# Shaping a nanobody against ribosomal protein uL18

A phenylalanine on a β-strand lay at the heart of this site, with two tyrosines nearby, a polar loop on one side and an open strand edge on the other. The target was large ribosomal subunit protein uL18 from Lactobacillus delbrueckii subsp. bulgaricus. Every structure and binding outcome here came from computation, not experiment.

Target: MISKPDKNKLRLKRHRRVRGKISGTAERPRLSVFRSNTNIYAQLIDDVAGVTLASASTLDKSVSKDATKVEQAQAVGKAIAEAGKAKGITEVVFDRGGYIYHGRVKALADAARENGLEF

Starting nanobody: QVQLQESGGGLVQAGGSLRLSCAASGSISSNLADGWYRQAPGKEREFVATIDDDGSLDYADSVKGRFTISRDNAKNTVYLQMNSLKPEDTAVYYCAVLAVDPENPSLYTAYWGQGTQVTVSS

Computed backbone of the complex, before any changes:
């Protein structure tokens, strides 16, 4: 028996645009990373509700501008883990955002794990 | 809600150029960074370029020297100038905008466009 496609194409398109590659929930949010030359940003996202639950970045005053970019990424990883834990979040789905798991992205993720996020 | 619309994609021969545009509609509380990403068939999305609110630029190694990201703040538009295109650049290109969350100013929100197809023939 051949299963017919879902007739609601609009919902499928909207879901794909919201979801991107990986999807998070309130109980297991998506840890999303956005990296630029001078900054790195992390978010915990509930894709079902369409909201950001927590965020941290190198723009935060607690992150030393005198540190190396890798050390700053580690601080952001610690900060996003602490922000997640303050909201009762321990499990996440890591979304490396189209970046190779290396350098600042790896440093952020490793620090997030070391500070209590599970992924 | 902010919506992003990419344009400027299409079919081009190797060695050619294209300029992608990404226009944001609606209010953006505070734009923090803009980016371009791409996804080839059967592959994961990959980073291409970013521009911070202070003008700092970053590029993937595979596009350095060939691609240029820029932003026109008055038009809420980010651009990707793509020169010396190669067949390996064939992908759907997505723009992204990172901004302060309008409902919670202590948070950041990323907006993603729908993508525009770029096809580079040999």
């Amino acid at each position: 028996m051949i299963s017919k496609p879902d007739k609601n194409k609009l919902r499928l398109k909207r879901h794909r645009r919201v979801r991107g590659k990986i999807s998070g929930t309130a109980e297991r949010p998506r840890l999303s990373v956005f990296r630029s030359n001078t900054n790195i940003y992390a978010q915990l996202i509930d894709d079902v509700a369409g909201v950001t639950l927590a965020s941290a970045s190198t723009l935060d005053k607690s992150v030393s501008k005198d540190a190396t970019k890798v050390e700053q990424a580690q601080a952001v990883g610690k900060a996003i883990a602490e922000a997640g834990k303050a909201k009762g979040i321990t499990e996440v789905v890591f979304d490396r955002g189209g970046y190779i798991y290396h350098g600042r992205v790896k440093a952020l993720a490793d620090a997030a794990r070391e500070n209590g996020l599970e992924f | 809600q902010v919506q992003l619309q990419e344009s400027g994609g299409g079919l081009v021969q190797a060695g050619g150029s294209l300029r992608l545009s990404c226009a944001a509609s609606g209010s953006i509380s505070s734009n923090l960074a803009d980016g371009w990403y791409r996804q080839a068939p059967g592959k994961e999305r990959e980073f291409v370029a970013t521009i911070d609110d202070d003008g700092s630029l970053d590029y993937a190694d595979s596009v350095k020297g060939r691609f240029t990201i820029s932003r026109d703040n008055a038009k809420n538009t980010v651009y990707l100038q793509m020169n010396s295109l190669k067949p390996e650049d064939t992908a759907v290109y997505y723009c992204a905008v990172l901004a302060v969350d309008p409902e919670n100013p202590s948070l950041y929100t990323a907006y993603w466009g729908q993508g525009t197809q770029v096809t580079v023939s040999s």

Numbering runs sequentially along each chain, without an antibody scheme. Each candidate mutated the incumbent, the best nanobody so far.

## Candidate 1

The binder received threonine in place of Leu57 and leucine in place of Tyr108. Leu57, in CDR2, grazed target Asn37; Tyr108, in CDR3, packed against target Tyr41 and the Ser55–Ser57 stretch, with backbone and side-chain hydrogen bonds.

The predicted grip loosened, and no reliable pose emerged. Losing the well-connected tyrosine seemed the likelier cause, though the mutations were not separated.

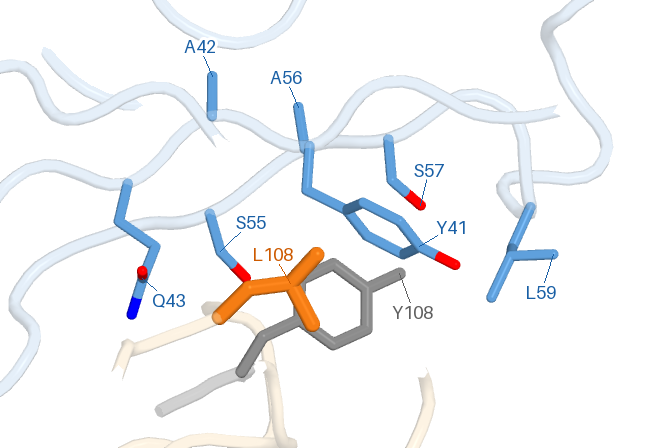
Leucine in place of Tyr108, overlaid on the incumbent's pose near target Tyr41 and Ser57 (old side chain gray, new orange, target blue). Throughout, dashed lines are the polar contacts of just the one model drawn; the text counts only contacts that most of the models share.

## Candidate 2

CDR3 took proline in place of Leu98 and threonine in place of Asp101. Leu98 rested on target Phe34 and Tyr41, while Asp101 had no lasting contact.

Relative to the incumbent, the modelled interaction was far weaker, with no dependable pose. Proline may have distorted the loop and removed its cover from both rings.

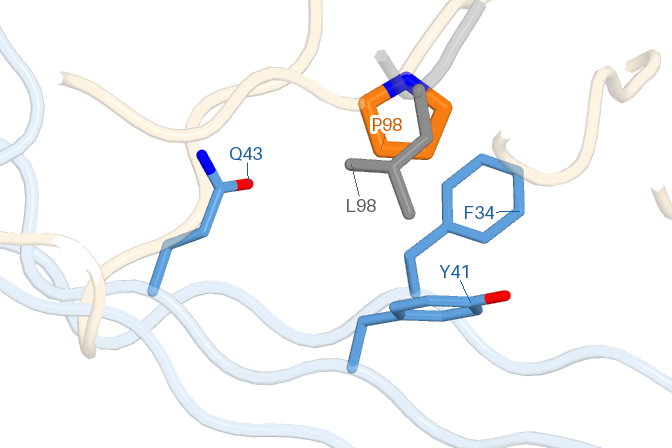
Proline in place of Leu98, overlaid on the incumbent's pose beside target Phe34 and Tyr41.

## Candidate 3

Next came isoleucine in place of Val100, which made no steady contact, and alanine in place of Leu107, which packed against target Thr52 and Ala54.

Binding was expected to stay about level, and the incumbent stood. Ala107 reached only target Thr52, and a backbone hydrogen bond to target Ser55 passed from binder Tyr108 to Ser106. Leucine's bulk appeared dispensable here.

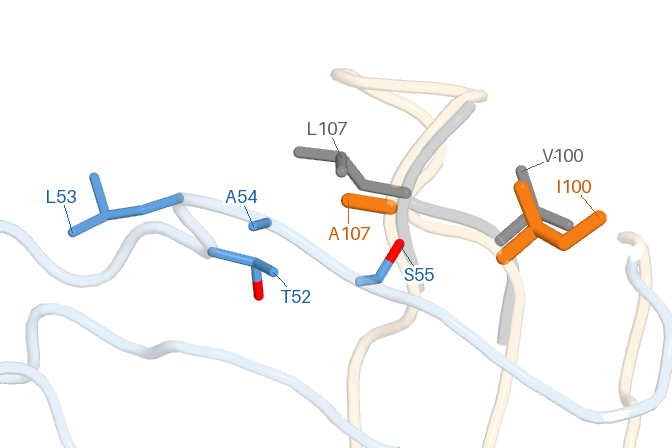
Alanine in place of Leu107 and isoleucine in place of Val100, with target Thr52–Ser55.

## Candidate 4

CDR2 carried lysine in place of Asp54, which only brushed target Thr38.

Predicted binding went up, making this the incumbent. Lys54 found no steady partner, but binder Thr50 gained a hydrogen bond to the backbone of target Arg35, and binder Trp112 met target Val18. Any benefit was presumably indirect.

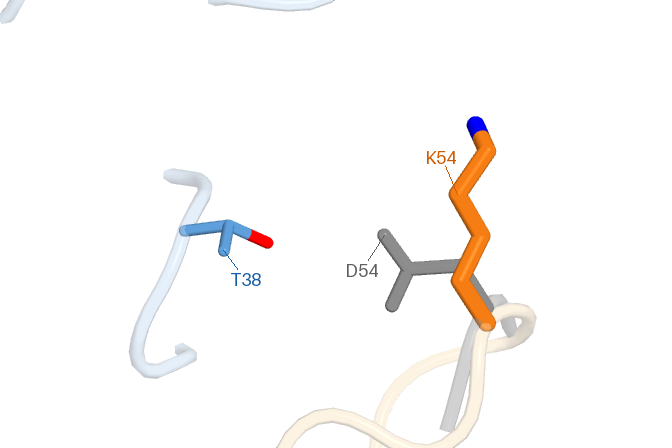
Lysine in place of Asp54, with target Thr38.

## Candidate 5

This candidate had lysine in place of Gly35, in CDR1 and just touching target Phe34, and tryptophan in place of Ser56, which hydrogen-bonded to target Asn37.

The computed grip loosened sharply, leaving no trustworthy pose. Either large side chain could have crowded the interface.

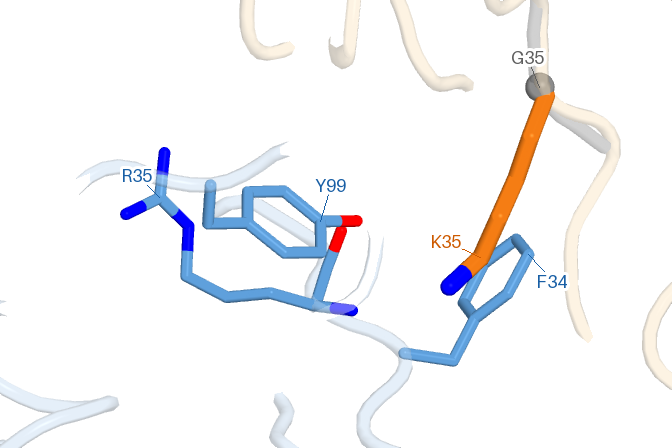
Lysine in place of Gly35, overlaid on the incumbent's pose near target Phe34, Arg35 and Tyr99.

## Candidate 6

Arginine went in place of both Leu98, against target Phe34 and Tyr41, and Tyr108, along target Tyr41 and Ser55–Ser57.

The predicted interaction became much weaker than the incumbent's, and the pose was uncertain. Two charges probably substituted poorly for leucine and tyrosine packing.

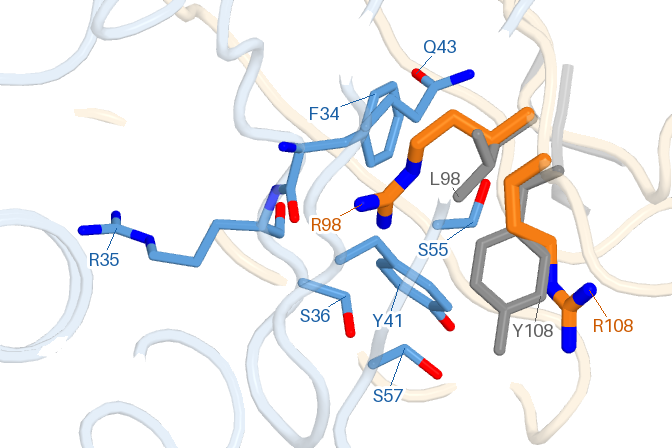
Arginines in place of Leu98 and Tyr108, overlaid on the incumbent's pose near target Phe34, Tyr41 and Ser55.

## Candidate 7

The mutations were histidine in place of Leu57, still grazing target Asn37, and lysine in place of Leu107, which lay on target Thr52, Ala54 and Ser55.

Binding was expected to decrease. His57 remained marginal. Lys107 hydrogen-bonded to the backbone of target Thr52 and Leu53 but approached target Lys87, so repulsion may have outweighed those bonds.

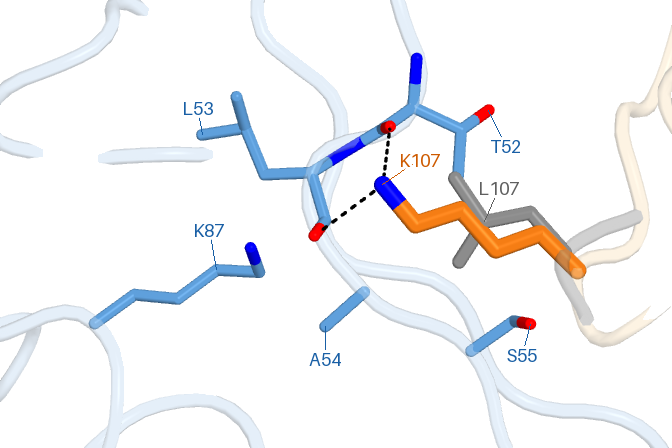
Lysine in place of Leu107, with target Thr52, Leu53 and Lys87.

## Candidate 8

CDR2 received isoleucine in place of the peripheral Leu57 and leucine in place of Asp58, which formed a salt bridge with target Arg35 and packed against target Asn37.

Modelled binding rose, and both mutations were kept. Ile57 stayed peripheral, while Leu58 spread across target Arg35, Ser36 and Asn37; binder Trp112 left target Val18. Exposed salt bridges are often worth little, so broader packing plausibly paid better, though neither mutation was isolated.

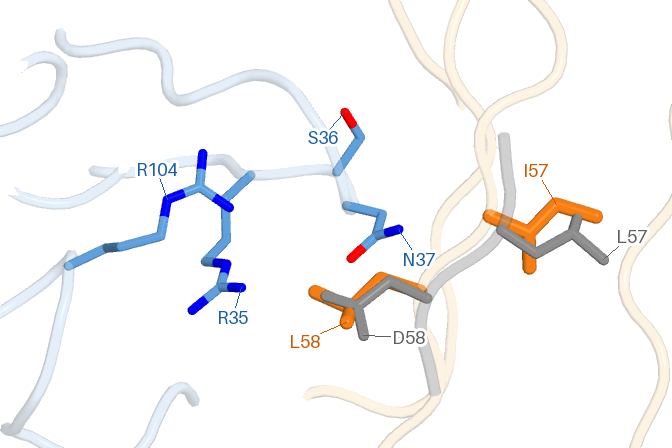
Leucine in place of Asp58 and isoleucine in place of Leu57, with target Arg35, Ser36 and Asn37.

## Candidate 9

The sole mutation was tyrosine in place of Ser56, by then hydrogen-bonded to target Thr38.

The predicted grip slackened greatly. Tyr56 merely skimmed target Asn37 and Thr38, binder Asp52 lost target Ser36, and binder Leu58 lost target Arg35. The ring apparently unsettled CDR2 where a small hydroxyl had fitted.

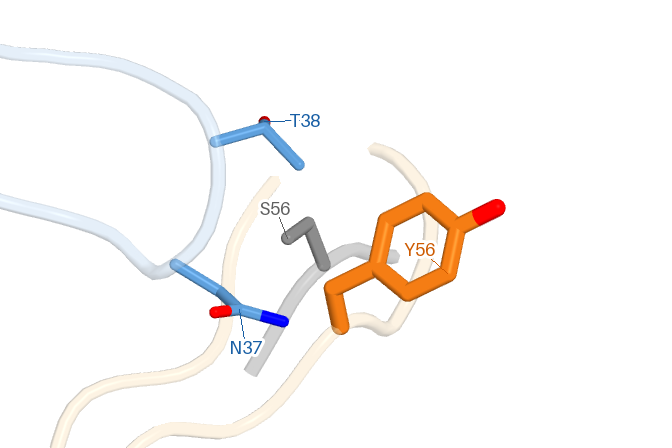
Tyrosine in place of Ser56, with target Asn37 and Thr38.

## Candidate 10

Here the binder had tryptophan in place of Leu58, which covered target Arg35–Asn37, and arginine in place of Tyr108, which packed against target Gln43 and Ser55–Ser57.

Against the incumbent, the computed interaction was far weaker. Trp58 reached target Tyr99 and Arg108 formed a salt bridge with target Asp60. However, position 108 lost hydrogen bonds to target Gln43, Thr52 and Ser57, and binder Thr50 and Asp52 lost theirs to target Arg35 and Ser36. The new contacts evidently could not compensate.

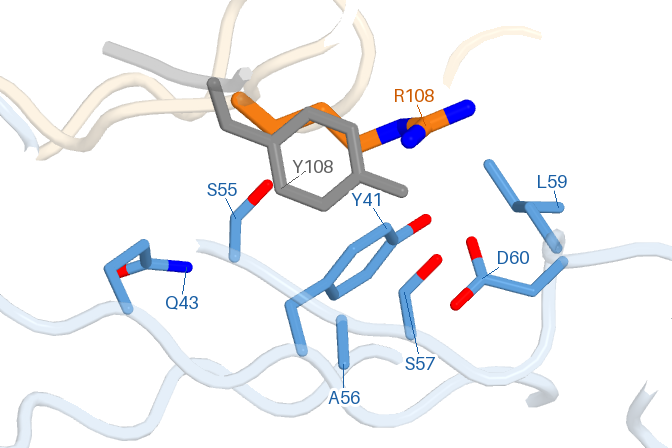
Arginine in place of Tyr108, with target Tyr41, Ser55 and Asp60.

## Candidate 11

This pair was methionine in place of Gly35 and leucine in place of Ser106, which lightly touched target Phe34 and Ser55, respectively.

Binding was predicted to fall. Leu106 stayed marginal. Met35 packed against target Phe34, but binder Ala33 and Thr50 lost that ring, and Thr50 its bond to target Arg35. Filling the space seemed to displace the neighbours.

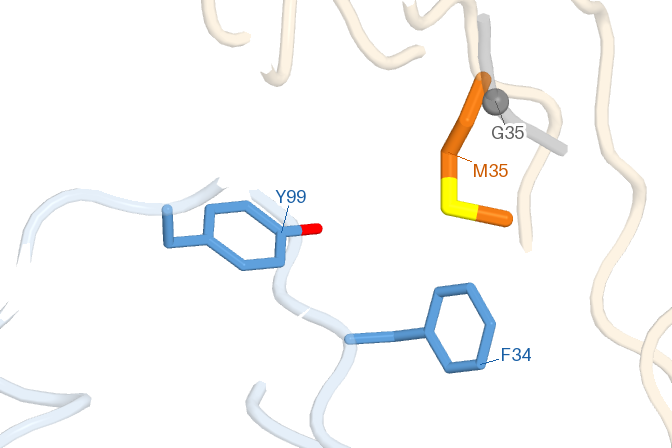
Methionine in place of Gly35, with target Phe34 and Tyr99.

## Candidate 12

The base of CDR3 took threonine in place of Ala96, which hardly touched target Phe34.

Computed binding went down. Thr96 packed against that ring, but binder Tyr37 no longer did, and binder Thr50 and Asp52 lost hydrogen bonds to target Arg35 and Ser36. Even modest extra bulk apparently shifted the fit.

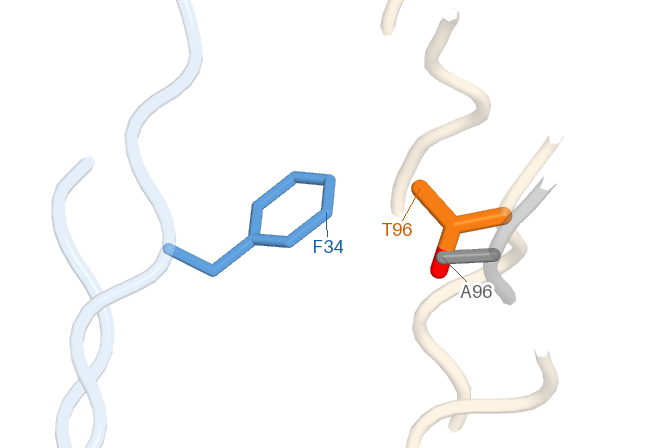
Threonine in place of Ala96, with target Phe34.

## Candidate 13

The binder carried valine in place of Gly35 and glycine in place of Ser106, at the fringes of target Phe34 and Ser55, respectively.

The modelled grip loosened. Gly106 contributed little. Val35 met target Phe34, while binder Thr50 lost both that ring and its bond to target Arg35. The echo of methionine suggested crowding, although position 35 was never changed alone.

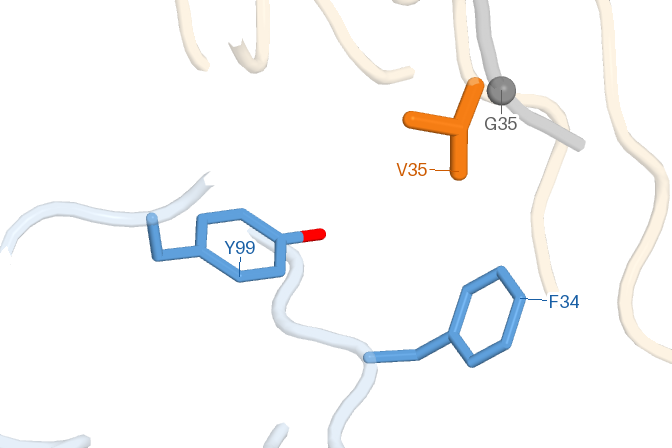
Valine in place of Gly35, with target Phe34 and Tyr99.

## Candidate 14

This time histidine stood in place of Tyr108, whose backbone bonded to target Gln43, Thr52 and Ser55 and whose side chain bonded to target Ser57.

The predicted interaction was weaker than the incumbent's. His108 packed well and bonded to target Gln43 and Ser55, but no longer to Thr52 or Ser57. Tyrosine's longer reach probably mattered.

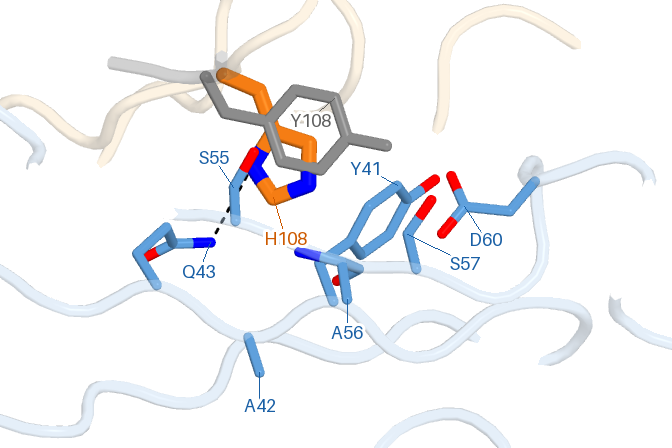
Histidine in place of Tyr108, with target Tyr41, Gln43, Ser55 and Ser57.

## Candidate 15

CDR2 received histidine in place of Thr50, which packed against target Phe34 and bonded to the backbone of target Arg35.

Binding was expected to drop steeply, and no convincing pose was found. The imidazole was probably too large to do threonine's two jobs.

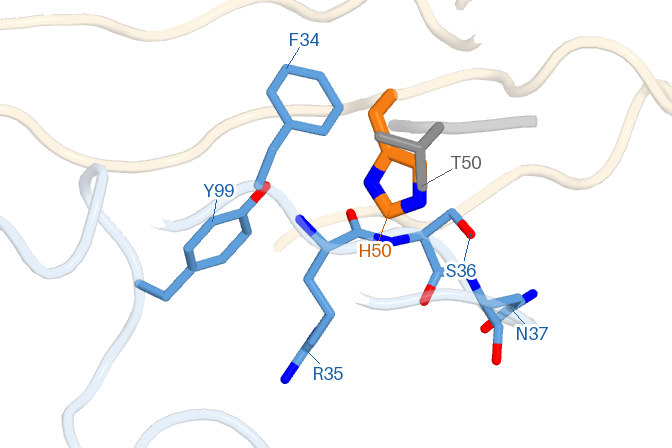
Histidine in place of Thr50, overlaid on the incumbent's pose near target Phe34 and Arg35.

## Candidate 16

CDR3 took tyrosine in place of Thr109 and threonine in place of Ala110. Both old residues brushed target Gln43, and Thr109 also target Thr52.

Predicted binding went up, giving a new incumbent. Tyr109 made only glancing contacts, but Thr110 hydrogen-bonded to target Gln43. Binder Ser56 also bonded to the backbone of target Thr38, and binder Tyr94 met target Val18. Thr110's hydroxyl offered a plausible explanation, though credit belonged to the pair.

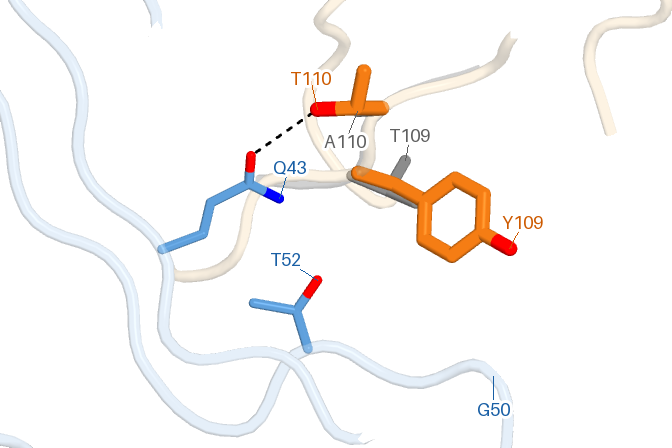
Tyrosine in place of Thr109 and threonine in place of Ala110, with target Gln43, Gly50 and Thr52.

## Candidate 17

The mutations were leucine in place of Ile57, barely against target Asn37, and histidine in place of Tyr108, which engaged target Tyr41, Gln43, Thr52, Ser55 and Ser57.

The computed grip loosened. Leu57 remained peripheral, His108 lacked contact with target Gln43 and Ser57, and binder Asp52 traded bonds to target Ser36 and Asn39 for one to Thr38. The shorter ring again seemed the likelier cause.

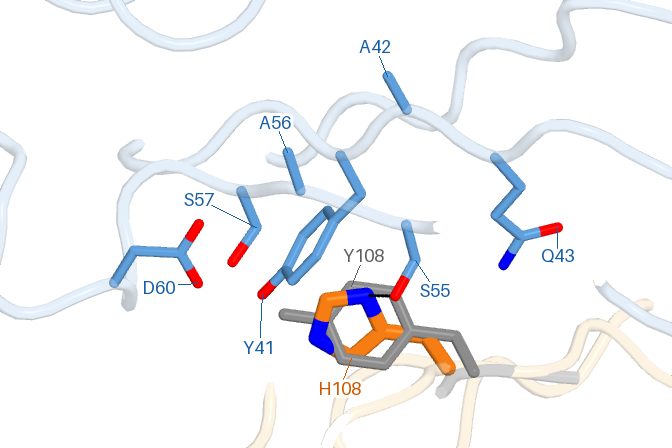
Histidine in place of Tyr108, with target Tyr41, Gln43, Ser55 and Ser57.

## What the target favored

Candidate 16 was the best overall, carrying Lys54, Ile57, Leu58, Tyr109 and Thr110. Its interface was confidently modelled, and its predicted binding far exceeded that of the starting nanobody.

Final nanobody: QVQLQESGGGLVQAGGSLRLSCAASGSISSNLADGWYRQAPGKEREFVATIDDKGSILYADSVKGRFTISRDNAKNTVYLQMNSLKPEDTAVYYCAVLAVDPENPSLYYTYWGQGTQVTVSS

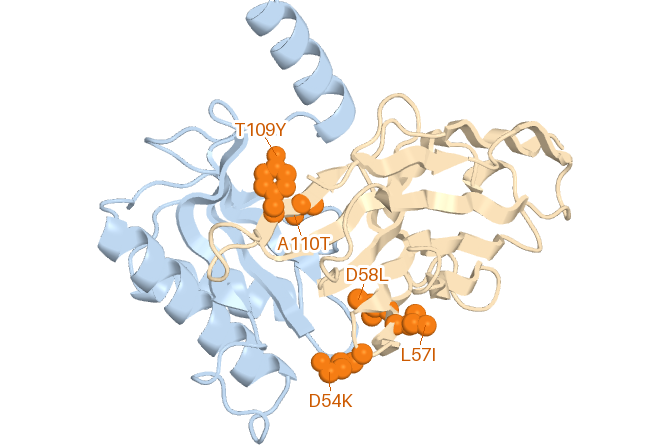
The final complex, with the target pale blue, the binder pale orange and side chains differing from the start as orange spheres.

The predictions favored enclosing target Phe34 with binder Ala33, Tyr37, Thr50 and Leu98, while keeping binder positions 35 and 96 tiny. Against the target's Arg35–Asn39 stretch, they favored small hydrogen-bonding side chains at binder positions 50, 52 and 56, with leucine at 58. Along the target's strand edge, they preferred binder Tyr108 to every substitute tried, with Thr110 bonding to target Gln43. Binder framework residues Glu44, Arg45 and Phe47, never varied, held the target's Asp95–Tyr99 segment through salt bridges, a backbone bond and packing.

The predictions argued against extra bulk around target Phe34, large rings at binder positions 50, 56 and 58, proline or arginine at 98, and positive charge near target Lys87, although several of these warnings rested on paired mutations.